Edits to a minibinder against a bacterial YhcH/YjgK/YiaL family protein

An arginine on a loop of the target, a bacterial YhcH/YjgK/YiaL family protein, marks the site where the strands of a 64-residue minibinder come to rest. All structures and binding changes described here are computed, not measured, and come from a model that assesses predicted interfaces.

Target sequence: MISGNIHNLGNIRQWLPAPLQEALDCLLTVDFAALRTGRHELRGDDIFFQVIDLTTKPADENRPEVHRNYIDVQFLVHGSERIGFATDDGTNIVAQDLLKERDLLFYQDVRNESWIEMIPGSFAVFFPTDVHRPACMLDAPTPIRKVVVKVKLAQL

Starting binder: MTVDEFLDEYAKKTGEKLKATKYKNKKGQTAYSAQHIESPLKFIEFVENEDGTFTITKNYNISK

Backbone model:
Amino acid sequence: MISGNIHNLGNIRQWLPAPLQEALDCLLTVDFAALRTGRHELRGDDIFFQVIDLTTKPADENRPEVHRNYIDVQFLVHGSERIGFATDDGTNIVAQDLLKERDLLFYQDVRNESWIEMIPGSFAVFFPTDVHRPACMLDAPTPIRKVVVKVKLAQL
Amino acid sequence: MTVDEFLDEYAKKTGEKLKATKYKNKKGQTAYSAQHIESPLKFIEFVENEDGTFTITKNYNISK
């Protein structure tokens, strides 16, 4: 897992593989506040992003999840959220398996969960070995706009 | 029919309300991206046909 702020990348960009550099460049250049919600393609299924409007929930109302074929680059446009994360150690009990349909696996729970507080301009990179619990509220349910850039693992 | 009539008919059939945003697709058609209000990870896309009807072109889920 890698976290930062898009307005202060320092050397992060140049230390990343080219497809992840492309994802960060997208975050710098696209006016996501002006875009429609839903899927937008940068390079077909190889790199695309999702613009999402939702209201944050208590952490126990969101399930921890992983993706096997894509890297998530999560980015907050408006509002605030916290995202839980833990290393996938292979011991978590599967709550729902949607890998074939959606590249998505939900766990019942995770151990040793840590938290990232996201503000507008915050980004976080979740690899297939990173369990994440997104869209969790800080103090109260909050409307947010977030972007998830999906980078196909085979592109690395 | 109007977009509002289509959205109302959709809600009547499915029990789910939509929030739709109008745009022009790559073919130059009037299109809509619609997010389900109570299931915000669930989307449809639909286009306005020349005869004033609407066609659902995509139905997909996203991850948050």

That arginine, target R36, lies against binder T21, Y23 and S33 and forms a salt bridge with binder E45. Nearby, binder F43 covers target T37 and G38, and binder S33, Q35 and Y60 hydrogen-bond to the target backbone at T37, D53 and R39, respectively. The binder's tail, residues 62 to 64, reaches target Q50, I52, R102, P134 and K150, among others. Each variant is made from, and compared with, the best design so far, called the parent. Residues belong to the binder unless assigned to the target.

(1) For the T21W/S33I/S63N/K64R variant, the predicted affinity declines sharply. In the parent, T21 and S33 flank target R36, S63 hydrogen-bonds to target K150, and K64 lies against target L54 and P134. The variant cannot be placed reliably on the target, so its contacts are unknown. Crowding around target R36 and loss of the S33 hydroxyl are possible causes, but the four edits cannot be separated.

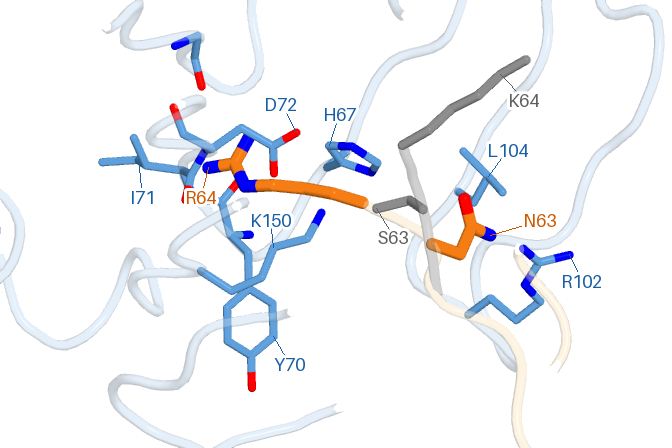
K64R and S63N are laid onto the parent's pose near target H67, D72, R102, L104 and K150, with old side chains in gray, new ones in orange and target residues in blue. Only one of the repeated predictions is pictured each time, with dashes for its possible hydrogen bonds; the description keeps to bonds found in a majority of the models.

(2) For binding to the target, Q35M/S63T is predicted to be very harmful. No dependable bound arrangement emerges. Methionine is similar to glutamine in length but lacks the amide with which Q35 can bond to the backbone of target D53, whereas threonine keeps a hydroxyl for target K150. Chemistry therefore makes Q35M the likelier cause, although this pair does not isolate it.

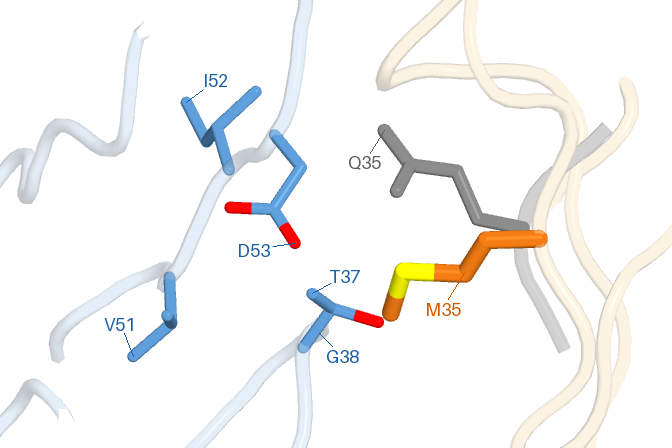
Q35M is laid onto the parent's pose beside target T37, G38, V51, I52 and D53.

(3) In the presence of Q35E, modelled binding appears greatly diminished. This edit alone leaves the binder without a well-defined position. Glutamate has nearly the shape of glutamine, but it cannot donate a side-chain hydrogen bond and would bring a negative charge close to target D53. Either difference could explain why the neutral amide is preferred.

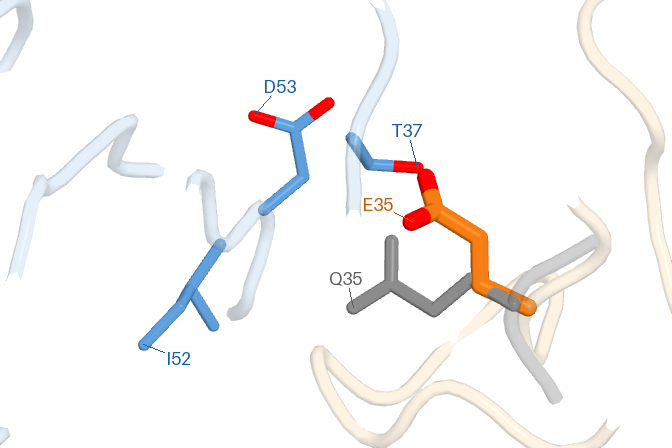
Q35E is superimposed on the parent's pose with target T37, I52 and D53.

(4) The combination S33D/Q35S/Y60R/I62T seems to hurt predicted binding severely. All four original residues hydrogen-bond to the target, and I62 also rests on target Q50 and I52. The variant gives no trustworthy complex to inspect. Serine may be too short to reach target D53, arginine may be repelled by target R39, and threonine offers less nonpolar surface than isoleucine. The starting design remains the parent.

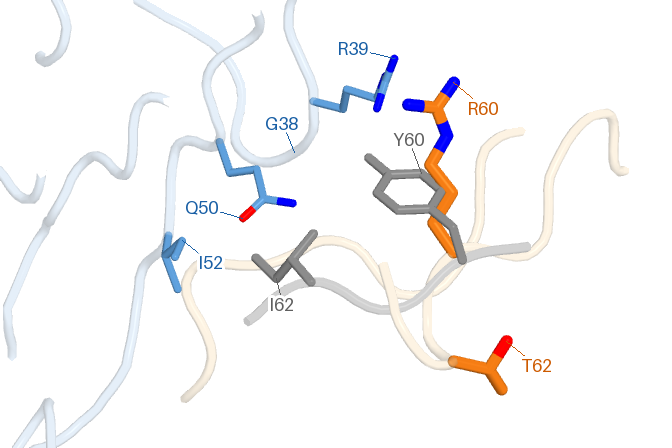
I62T and Y60R are laid onto the parent's pose near target G38, R39, Q50 and I52.

(5) After K64P, the modelled interface is plausibly more stable. Lysine touches target L54 and P134, hydrogen-bonds to target N62 and makes a backbone hydrogen bond with target Q74. Proline trades these for a backbone hydrogen bond with target H132. Its neighbor S63 now meets target L104, and a backbone bond replaces its earlier hydrogen bond to target K150. The proline ring may restrain the tail in a shape that presents its main chain more favorably. K64P is carried forward.

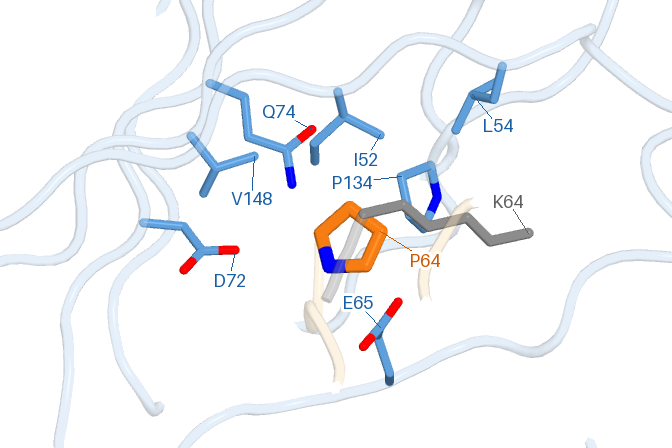
K64P is shown among target I52, L54, E65, Q74 and P134.

(6) If Q35P/E45L is applied to the binder, binding is expected to go down steeply. In this parent, Q35 both touches and hydrogen-bonds to target D53, while E45 only grazes target R36. The variant's placement is unresolved. Proline removes the amide and may distort the second strand, and leucine removes a negative charge near the arginine, so both edits could contribute.

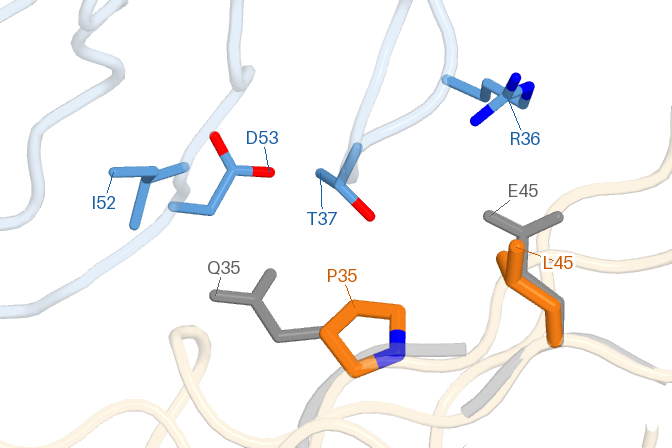
Q35P and E45L are superimposed on the parent's pose beside target R36, T37, I52 and D53.

(7) For the E45F variant, the computed affinity falls heavily. No reliable complex is found, a larger effect than the marginal contact between E45 and target R36 explains. The glutamate may supply longer-range attraction to a loop and strand bearing target R36 and R39, or the aromatic ring may fit poorly there.

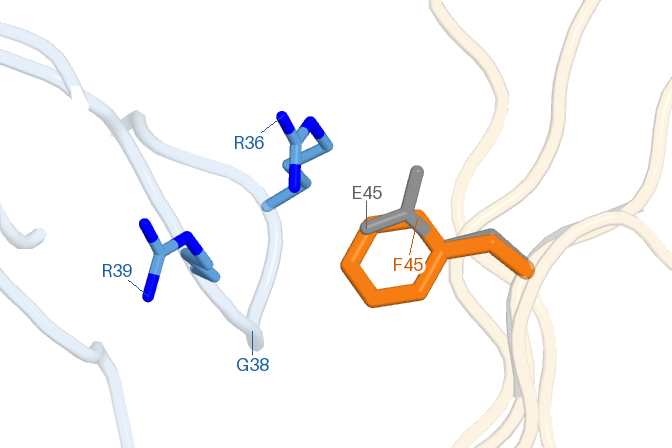
E45F is laid onto the parent's pose near target R36, G38 and R39.

(8) For binding to the target, N61E is predicted to be essentially inconsequential. Glutamate keeps the asparagine's contact with target R102 and adds a salt bridge, and S63 gains a hydrogen bond to the same arginine. The cost of drawing charged groups out of water may offset these additions. The edit is not retained at this step.

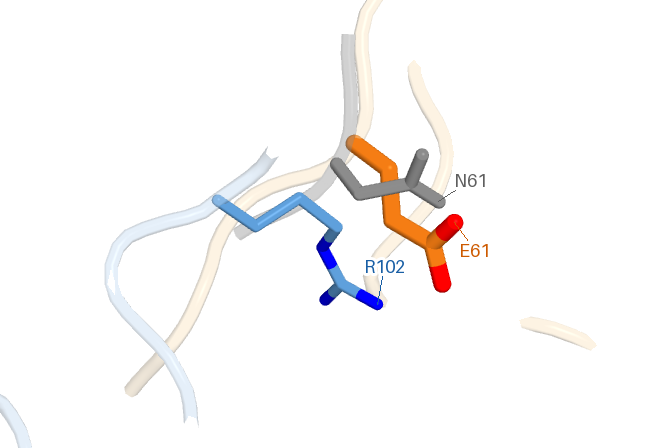
N61E is shown with target R102.

(9) In the presence of S39E/P64L, predicted binding appears greatly enhanced. Leucine keeps the backbone hydrogen bond with target H132, adds another with target H67 and settles against target P134 and K146. S63 regains its earlier hydrogen bond to target K150, and Q35 now touches target T37. Unlike proline, leucine offers a backbone NH and a projecting nonpolar side chain. Residue 39 has no persistent target contact in either form, so P64L is the more likely source of the gain. Both edits enter the parent.

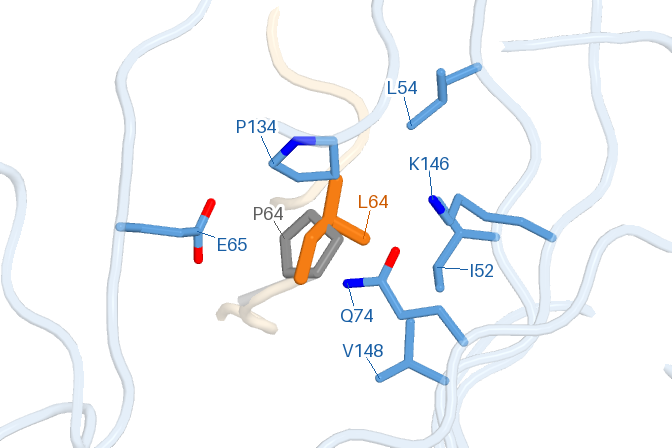
P64L is shown among target I52, L54, P134, K146 and V148.

(10) The pair E45Q/I62R seems to hurt computed binding badly. In the parent, E45 forms a salt bridge with target R36, and I62 sits on target Q50 and I52. The variant has no credible docked structure. Glutamine cannot preserve the charge pair, and a long, charged arginine is probably a poor match for the surface that isoleucine covers. Their shares of the loss are unknown.

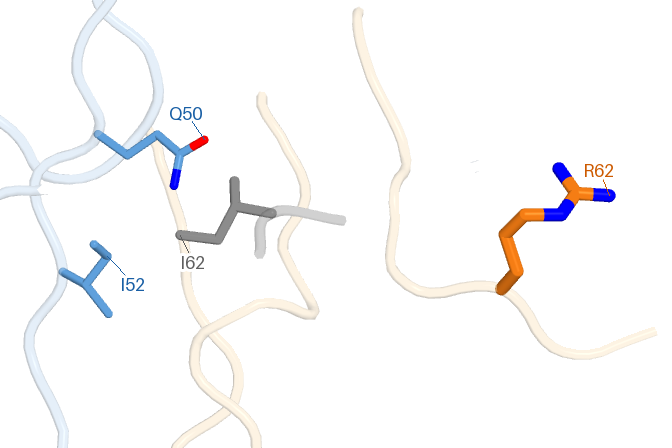
I62R is superimposed on the parent's pose against target Q50 and I52.

(11) After K19M/Y23F/Y60D/L64N, the modelled interface is plausibly far less stable. The bound geometry becomes uncertain. K19M removes the charge behind the parent's salt bridge to target D53, Y60D removes the ring lying on target R39, and L64N makes the side chain beside target P134 polar. Y23F, next to target R36, is chemically the mildest, but none of these edits is tested alone.

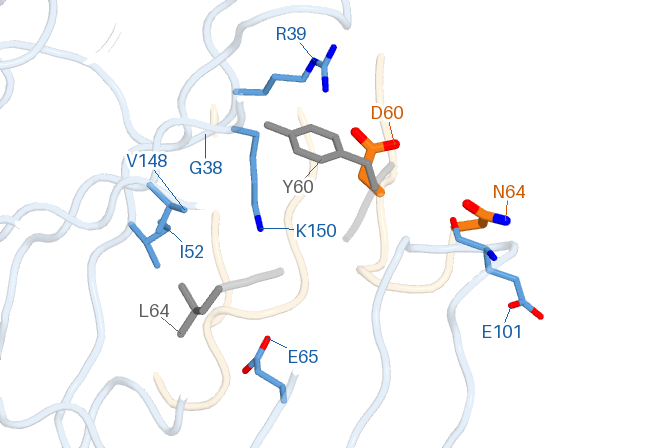
L64N and Y60D are laid onto the parent's pose near target G38, R39, I52, E65, V148 and K150.

(12) If K19M/L41F/F43G/Y60F is applied, binding is expected to drop a long way. The prediction does not settle on a convincing complex. Glycine removes the ring covering target T37 and G38 and may weaken the third strand. The variant also loses the K19 charge and the Y60 hydroxyl, and adds bulk where L41 just brushes target I52 and L54. Any of these could matter.

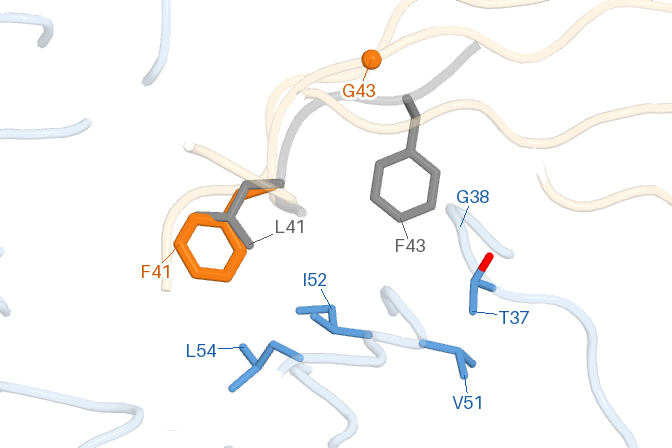
L41F and F43G are shown with target T37, G38, V51, I52 and L54.

(13) For the L18A/E39S variant, the predicted affinity holds about steady. Neither position maintains contact with the target before or after the edits. The salt bridge from E45 to target R36 disappears without an evident penalty. Because serine returns at position 39 with little net effect, the result supports P64L as the useful edit in variant 9. The parent is unchanged.

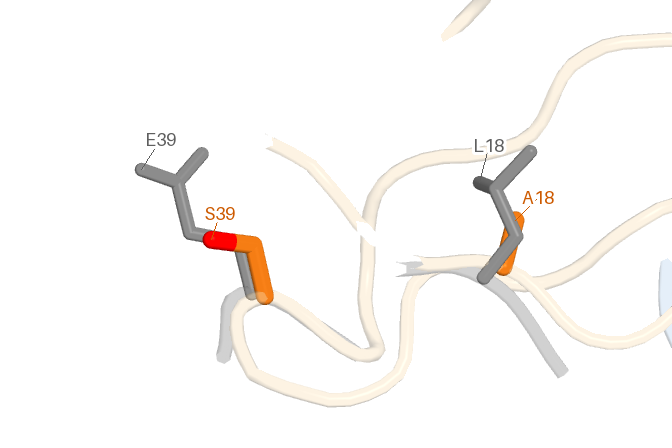
L18A and E39S are shown with no target residue close enough to draw.

(14) For binding to the target, F43Y/S63Y is computed to be strongly harmful. Y43 covers target T37 and G38 as phenylalanine does. Y63 makes backbone hydrogen bonds with target Q50 and K150 and leans on target R102, but loses the serine's contact with target L104 and its additional bond to target K150. I62 also loses its backbone bond with target R102, and Q35 its contact with target T37. These shifts suggest that a large ring at position 63 displaces the tail, though a cost from F43Y cannot be excluded.

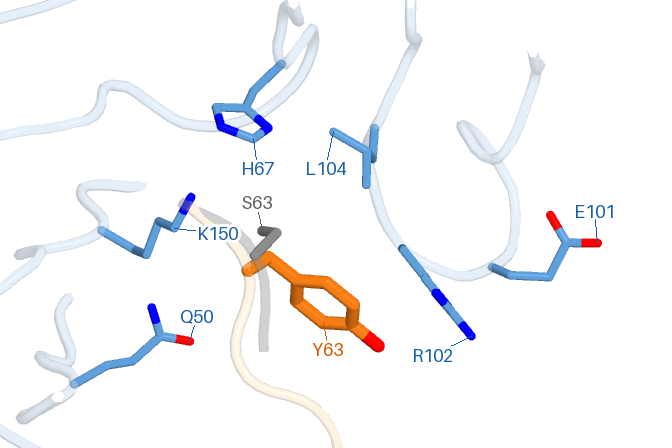
S63Y is shown among target Q50, H67, R102, L104 and K150.

(15) In the presence of L18Y/L41K/N61E/S63T, modelled binding appears enhanced. T63 preserves the serine's contacts with target L104 and K150, while adding a backbone hydrogen bond with target Q50 and contact with target R102. K41 lies against target I52, E61 forms a salt bridge with target R102, and Y18 makes no lasting contact. Some packing is lost, between Q35 and target T37 and D53 and between L64 and target K146. N61E changed little in an earlier parent, so threonine's extra methyl group and lysine's long aliphatic stem are reasonable, unproven explanations. The tolerance of S63T here also points toward Q35M as the problem in variant 2. All four edits are carried forward.

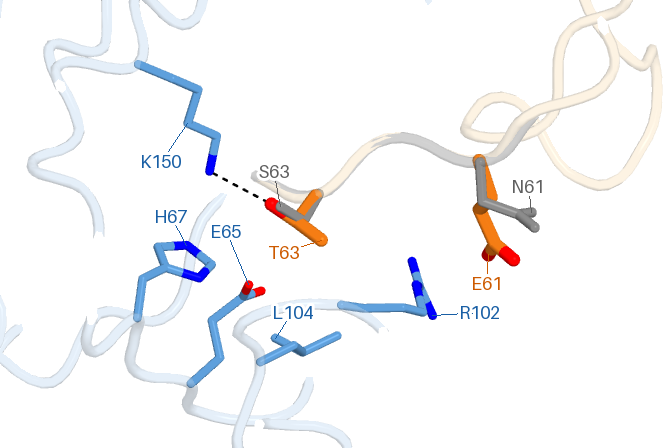
S63T and N61E are shown with target E65, H67, R102, L104 and K150.

(16) The pair E45K/E61D seems to hurt predicted binding. Lysine replaces the salt bridge to target R36 with a close approach of two positive charges, and K58 now sits similarly near target R39. The shorter D61 still touches target R102 but no longer forms a salt bridge. Poorer charge matching with these arginines is the probable cause.

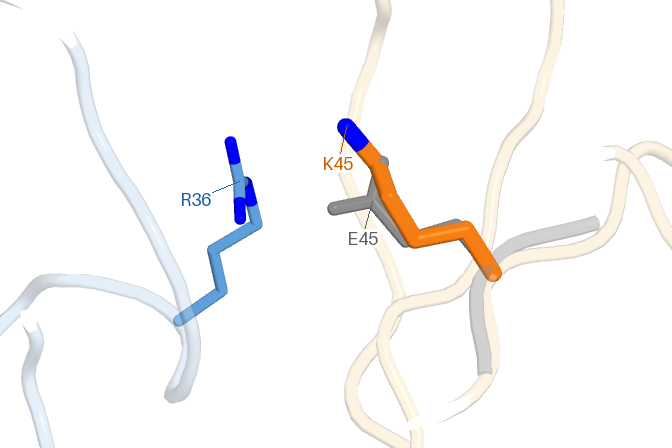
E45K is shown beside target R36.

(17) After T63A/L64F, the computed interface is plausibly less stable. Alanine keeps the contact with target L104 and the backbone bond with target K150, but loses the hydroxyl's bond to that lysine and the interactions with target Q50 and R102. The E45 salt bridge to target R36 also goes. F64 retains leucine's contacts, reaches target L54 and K146 and adds a backbone bond with target E65. Either the losses outweigh these additions or the larger ring carries a cost of its own.

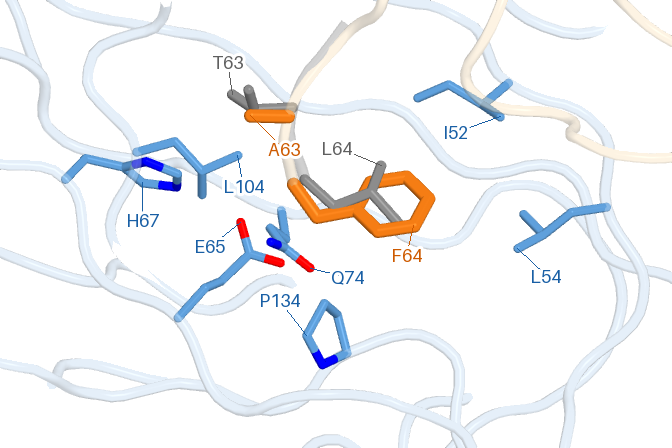
L64F and T63A are shown among target I52, L54, E65, H67, L104 and P134.

The best design overall is variant 15, which differs from the start by L18Y/S39E/L41K/N61E/S63T/K64L. Its interface is modelled with confidence, and its predicted binding is far better than that of the starting design.

Final binder: MTVDEFLDEYAKKTGEKYKATKYKNKKGQTAYSAQHIEEPKKFIEFVENEDGTFTITKNYEITL

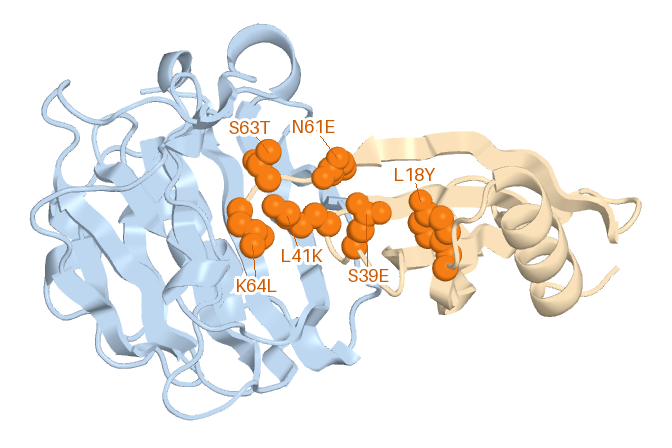
The whole final complex is shown with the target in pale blue, the binder in pale orange and the side chains that differ from the start as orange spheres.

The predictions favor a binder that preserves its strand contacts around target R36 to R39 and D53. Single edits give the clearest support to a neutral amide at Q35, for the backbone of target D53, and to glutamate at E45, near target R36, even though that salt bridge comes and goes. The favored design also keeps T21, Y23 and S33 around the arginine, aromatic rings at F43 and Y60, and nonpolar I62 on target Q50 and I52, although these positions are edited only in combinations.

The predicted gains all involve the tail. They favor a small hydroxyl-bearing residue at position 63, beside target L104 and K150, and leucine at position 64, whose side chain meets target I52 and P134 while backbone bonds engage target H67 and H132. K41 and E61 fit this interface without a demonstrated benefit of their own, and positions 18 and 39 lie outside it. The predictions argue against replacing Q35 or E45, placing positive charge next to the target's arginines, making position 62 polar, or exchanging the small hydroxyl-bearing side chain at position 63 for alanine or a bulky ring.